Interviewer: The starting design is an antibody Fv against a bacterial ATPase.

The target sequence is MKQTTWSDEGYTLHHYRDKDQDEVDIVVEDEHGALVGIEVKASATVHANDFKGMRKLLDTCGDDLKLGIVMYDGTKVVPFGDRLFAAPMSCLWV

The starting design is VH: EVQLVESGGGLVQPGGSLRLSCAASGFTSSNLLIHWVRQAPGKGLEWVAYIGTVIDQTSYADSVKGRFTISADTSKNTAYLQMNSLRAEDTAVYYCARLPETYSSDYPYGFKYWGQGTLVTVSS VL: DIQMTQSPSSLSASVGDRVTITCRASQSIGDDLAWYQQKPGKAPKLLIYSASSLASGVPSRFSGSRSGTDFTLTISSLQPEDFATYYCQQNLGGSEVTFGQGTKVEIK

How does it sit?

Designer: The complexes are computer models, so every structure and outcome is a prediction, not a measurement. HC and LC mark the binder's heavy and light chains, each numbered sequentially; unmarked residues are the target's.

HC Leu33 lies against Pro79, Gly81 and Asp82, and HC Arg98 forms a salt bridge with Asp82. CDR-H2 covers Val77, Pro79 and Phe85, while CDR-H3 reaches Arg55 and Leu58. LC Asp32 hydrogen-bonds to His47 and the Ala48 backbone, and LC Glu96 pairs with Lys76. This is our first template, the best design so far, on which each step builds.

Interviewer: If the template acquires HC Leu33Phe, which way does binding move?

Designer: Upward, the prediction says, and this becomes the template. The ring touches the same Pro79, Gly81 and Asp82, perhaps covering that stretch more fully. HC Val54 gains Arg83, while HC Ser29 and HC Asn31 let go of Asp82 and HC Ile55 leaves Val77.

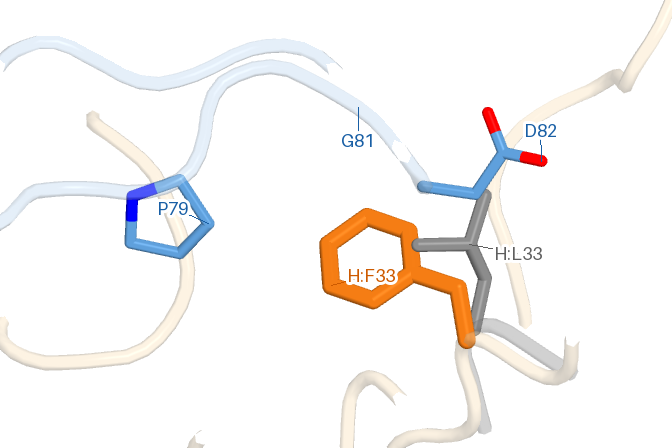
HC Leu33Phe beside Pro79, Gly81 and Asp82, with the old side chain gray, the new one orange and target residues blue. In every panel, a dashed line is a polar contact in that particular model; a bond that most other predictions lack is treated as absent in the text.

Interviewer: What do you predict for complex formation with HC Ile55Tyr/Tyr103Asp?

Designer: It is predicted to be disfavoured. HC Tyr55 keeps Phe85 and adds Val77, but HC Asp103 loses the tyrosine's faint contact with Asp59. Repulsion between the two acids is plausible, though neither substitution is tested alone.

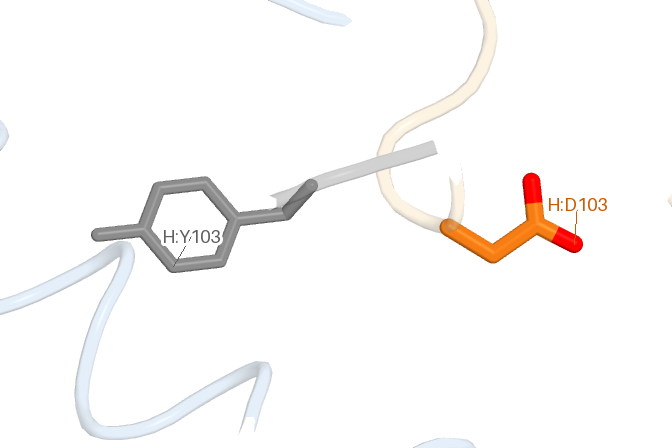
HC Tyr103Asp, with no target residue near enough to draw.

Interviewer: Is the target bound less tightly after HC Leu99Lys/LC Gly93Pro?

Designer: Yes, far less tightly, by prediction. HC Leu99 grazes Phe80 and Gly81, and LC Gly93 grazes Pro79, but the variant cannot be placed reliably. A charge near this apolar stretch or a stiffened loop could be responsible.

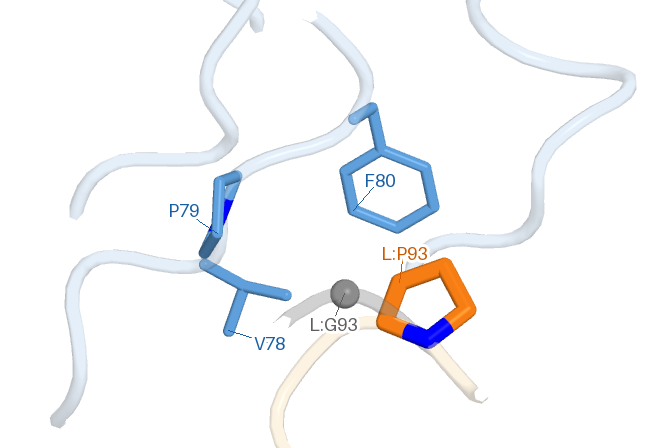
LC Gly93Pro with Val78, Pro79 and Phe80.

Interviewer: Which way would HC Phe33Lys move binding?

Designer: Sharply downward, in the model. The ring's packing on Pro79, Gly81 and Asp82 gives way to an uncertain pose. Lysine might seem a partner for Asp82, but partly burying its charge probably costs too much.

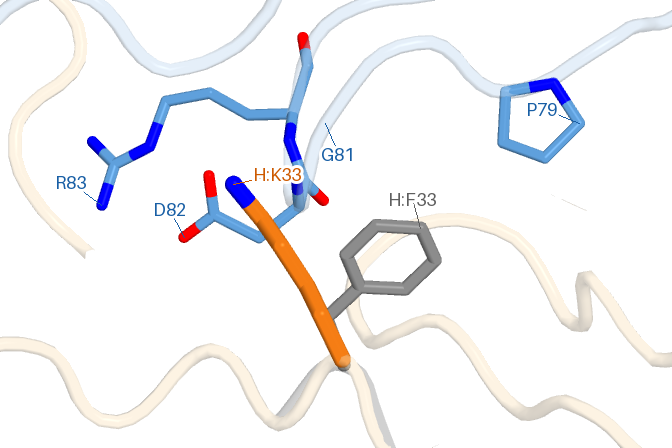
HC Phe33Lys with Pro79, Gly81, Asp82 and Arg83.

Interviewer: How does HC Val54Ile affect complex formation?

Designer: It is predicted to leave it about the same, so valine stays. Valine touches Arg83 and Phe85, isoleucine only Arg83. The extra carbon apparently finds nothing useful to fill.

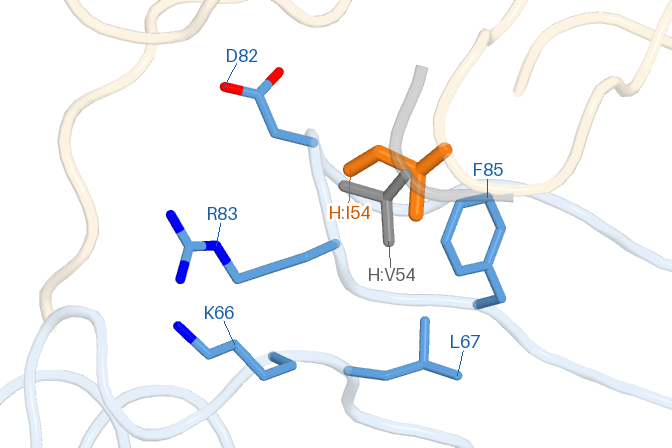
HC Val54Ile with Leu67, Arg83 and Phe85.

Interviewer: Does HC Tyr50Phe/Leu99His loosen the hold?

Designer: Yes, a looser hold is predicted. HC 50 rests on Pro79 with or without its hydroxyl. HC His99 packs against Gly81, which leucine only brushes, and HC Arg98 regains its salt bridge with Asp82. These contacts do not explain the decline.

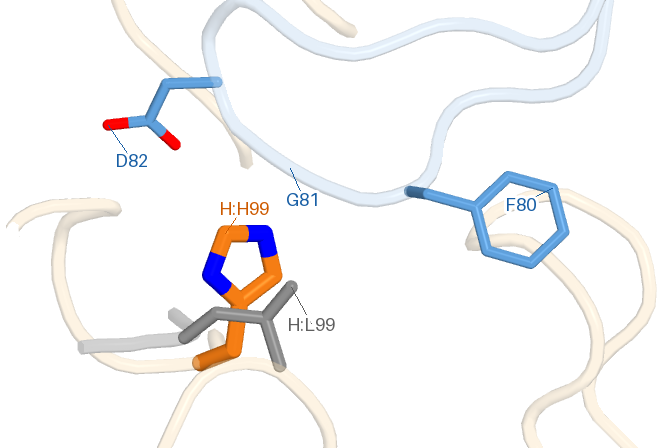
HC Leu99His with Phe80, Gly81 and Asp82.

Interviewer: Suppose the template takes HC Tyr103Phe/Tyr109Arg. Where does binding go?

Designer: Downward, as modelled. HC 103 goes from skimming Asp59 to lying against Leu58, Gly62, Asp63 and Arg83, while HC 109 keeps Ala48 and Phe80. Those two apolar partners may suit arginine poorly, but either substitution could carry the cost.

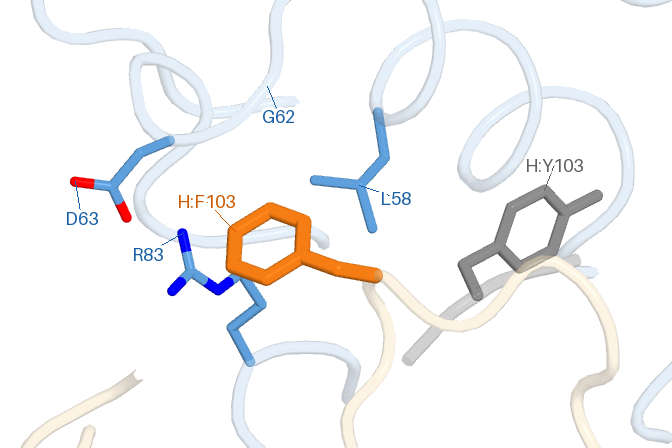
HC Tyr103Phe with Leu58, Gly62, Asp63 and Arg83.

Interviewer: What happens to complex formation with HC Arg98His/LC Ile29Gly?

Designer: It is predicted to be disfavoured, and no dependable pose emerges. In the template, HC Arg98 only just reaches Asp82, as LC Ile29 does His47. Histidine would largely remove a positive charge near the acid, and glycine may loosen CDR-L1.

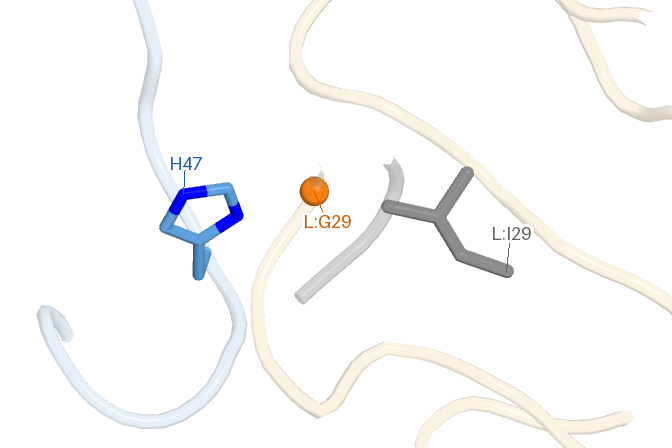
LC Ile29Gly with His47.

Interviewer: Will the target be held less tightly after HC Phe33Asn/Tyr109Val?

Designer: No, about equally tightly in the prediction, and the template stays. HC Asn33 loses Pro79 and only skims Gly81 and Asp82; HC Val109 loses Phe80 and hardly reaches Ala48. The salt bridge from HC Arg98 to Asp82 returns and may compensate. Neither ring seems indispensable.

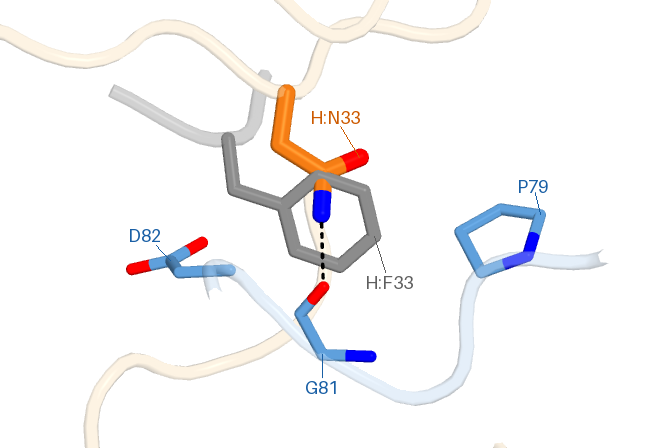
HC Phe33Asn with Pro79, Gly81 and Asp82.

Interviewer: Which direction does binding take with HC Tyr50Phe/Ile55Trp?

Designer: It is expected to stay roughly flat, so neither is kept. HC Phe50 retains Pro79, and HC Trp55 adds Val77 to Phe85. The backbone of HC Thr102 gains hydrogen bonds to Asp82 and Arg83, while HC Val54 loses Arg83. Added contacts need not bring a net gain.

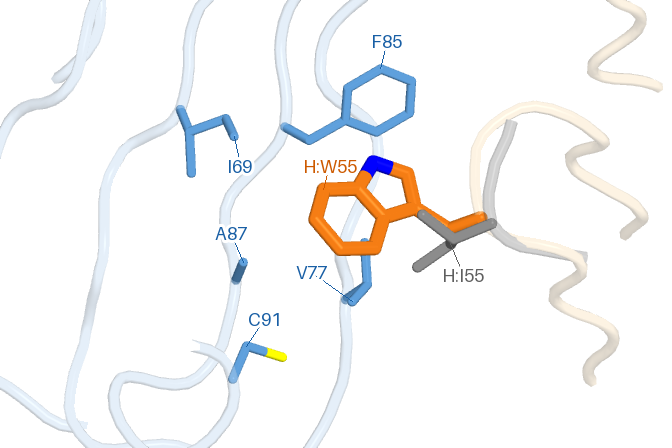
HC Ile55Trp with Ile69, Val77 and Phe85.

Interviewer: What is the outlook for complex formation with HC Gly52Leu/Gln57Asn?

Designer: It is predicted to be favoured, and both enter the template. Glycine has no steady contact, whereas HC Leu52 meets Pro79, Asp82 and Phe85. HC Asn57 packs against Val77, replacing glutamine's hydrogen bond to that backbone. HC Val54 shifts from Arg83 and Phe85 to Leu67, and HC Arg98 pairs with Asp82. Leucine plausibly fills a hydrophobic gap, though the credit belongs to the pair.

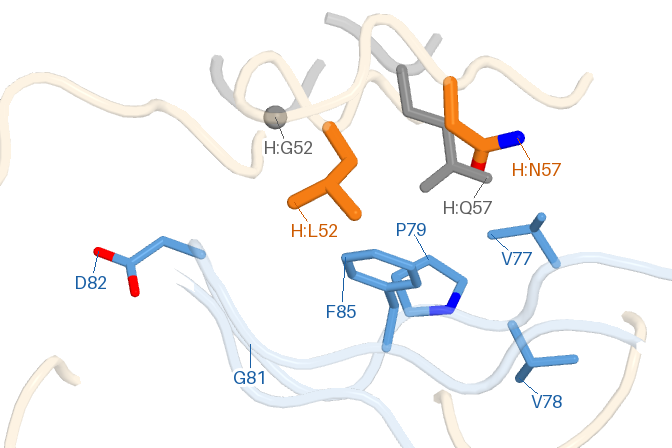
HC Gly52Leu/Gln57Asn with Val77, Pro79, Asp82 and Phe85.

Interviewer: Is binding weaker after HC Ser29Tyr/LC Gly93Lys?

Designer: Yes, it is computed to be weaker. HC Tyr29 lies against Asp63 and hydrogen-bonds to Arg83, where serine merely grazes Asp82 and Arg83. LC 93 stays marginal near Val78. HC Tyr103 loses Leu58, so the new contacts may come at the expense of an existing one.

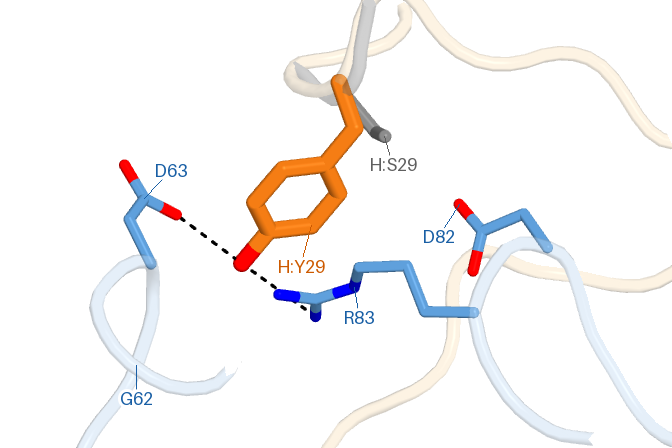
HC Ser29Tyr with Gly62, Asp63, Asp82 and Arg83.

Interviewer: If the template acquires HC Tyr50Lys, where does binding head?

Designer: Steeply downward, by prediction. Tyrosine rests on Pro79, while the lysine variant has no trustworthy pose. Aromatic faces pack well against proline, and phenylalanine also keeps this contact, so a flexible, charged chain is probably a poor replacement.

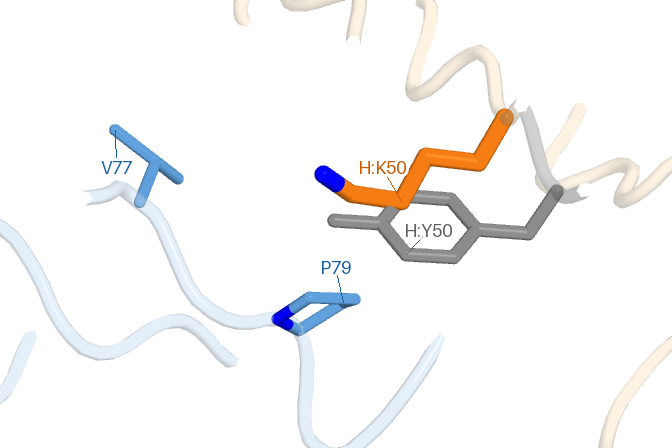
HC Tyr50Lys with Val77 and Pro79.

Interviewer: How does complex formation fare with HC Glu101Leu/Tyr103Phe?

Designer: It is predicted to be strongly disfavoured. In the template, HC Glu101 sits near the like-charged Asp82 and HC Tyr103 covers Leu58. Removing that repulsion sounds helpful, yet the variant's placement is unreliable, leaving the cause open. Both steps containing HC Tyr103Phe fare worse, hinting that the hydroxyl matters.

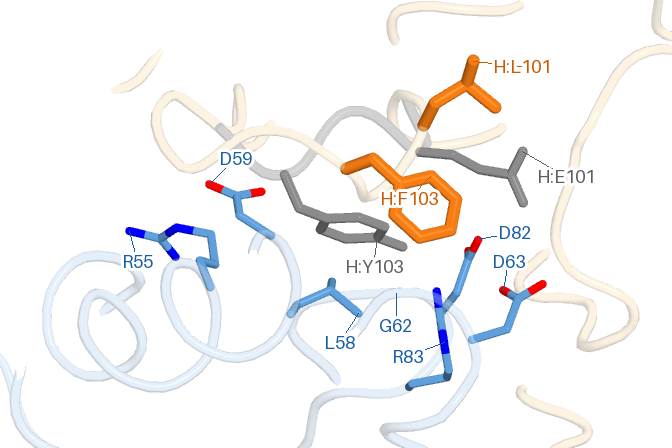
HC Glu101Leu/Tyr103Phe with Leu58, Asp63, Asp82 and Arg83.

Interviewer: Is the target bound less tightly with LC Asp32Glu/Ser95Lys?

Designer: Yes, less tightly in the model. LC Glu32 keeps the His47 packing and the hydrogen bond to the Ala48 backbone, and LC 95 still just brushes Lys76. The contacts show no cause, though two neighbouring lysines may repel, or the longer acid may fit with strain.

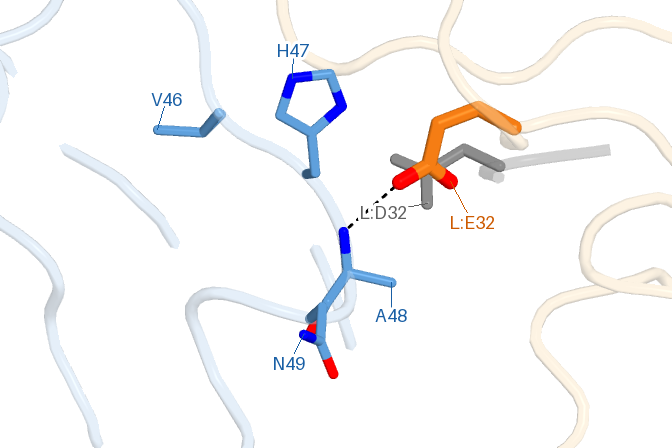
LC Asp32Glu with Val46, His47, Ala48 and Asn49.

Interviewer: Which way does HC Phe33Leu/LC Gly94Leu send binding?

Designer: Upward, as predicted by the model, and this becomes the template. HC 33 returns to leucine with the same three partners. Where glycine only skims Val78, LC Leu94 lies against Pro79 and Phe80 and makes a backbone-to-backbone hydrogen bond with Pro79. LC Leu92 also regains Thr45 and His47. The new contacts are on the light chain, but this step does not separate the two substitutions.

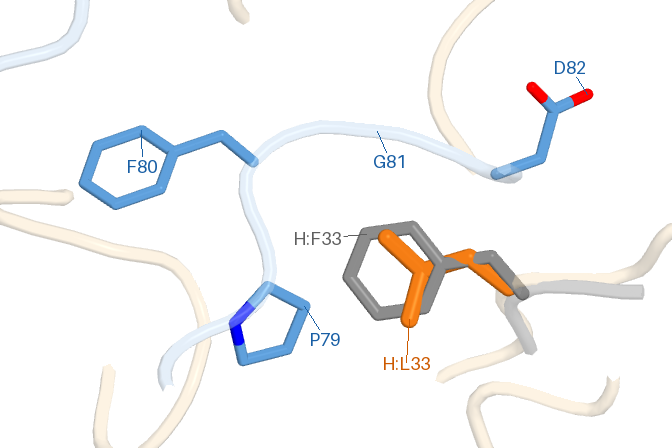
HC Phe33Leu with Pro79, Phe80, Gly81 and Asp82.

Interviewer: What do you predict for complex formation with HC Ser104His/LC Asp32Met?

Designer: It is predicted to be heavily disfavoured. HC His104 turns a glancing contact with Asp59 into a hydrogen bond. LC Met32 touches Ala48 but gives up His47 and the bond to the Ala48 backbone. HC Tyr103 also loses a hydrogen bond to Arg83, and LC Leu92 leaves Thr45. The lost polar anchors probably outweigh the new one.

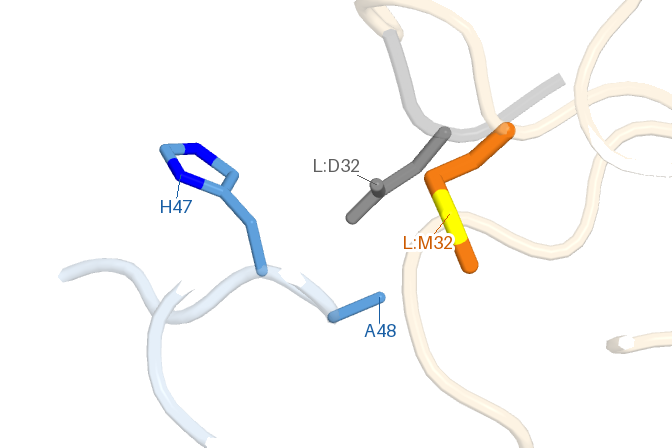
LC Asp32Met with His47 and Ala48.

Interviewer: Which design comes out best overall?

Designer: The one carrying HC Gly52Leu/Gln57Asn and LC Gly94Leu, with HC 33 back at its original leucine. It is predicted to bind far better than the start, with a confidently modelled interface.

Its sequence is VH: EVQLVESGGGLVQPGGSLRLSCAASGFTSSNLLIHWVRQAPGKGLEWVAYILTVIDNTSYADSVKGRFTISADTSKNTAYLQMNSLRAEDTAVYYCARLPETYSSDYPYGFKYWGQGTLVTVSS VL: DIQMTQSPSSLSASVGDRVTITCRASQSIGDDLAWYQQKPGKAPKLLIYSASSLASGVPSRFSGSRSGTDFTLTISSLQPEDFATYYCQQNLGLSEVTFGQGTKVEIK

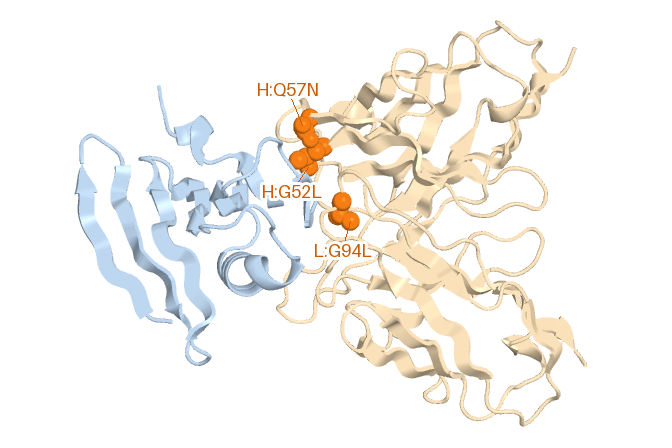
The final complex, with the target pale blue, the binder pale orange and side chains that differ from the start as orange spheres.

Interviewer: What does this target want from a binder?

Designer: The predictions favour mostly apolar cover from Val77 to Phe85: an aromatic ring at HC 50, leucines at HC 52 and LC 94, and asparagine at HC 57, although those last three arrive in paired substitutions. HC 33 accepts leucine or phenylalanine, and even asparagine in one pairing. Around that centre, they favour keeping the polar partners: HC Arg98 with Asp82, HC Tyr103 with Asp63 and Arg83, LC Asp32 with the Ala48 backbone, and LC Glu96 with Lys76.

Extra bulk at HC 54 or HC 55 shows no predicted benefit. The clearest thing to avoid is lysine at HC 33 or HC 50. Paired steps also argue, less directly, against replacing HC Leu99, HC Tyr103, LC Asp32 or LC Gly93.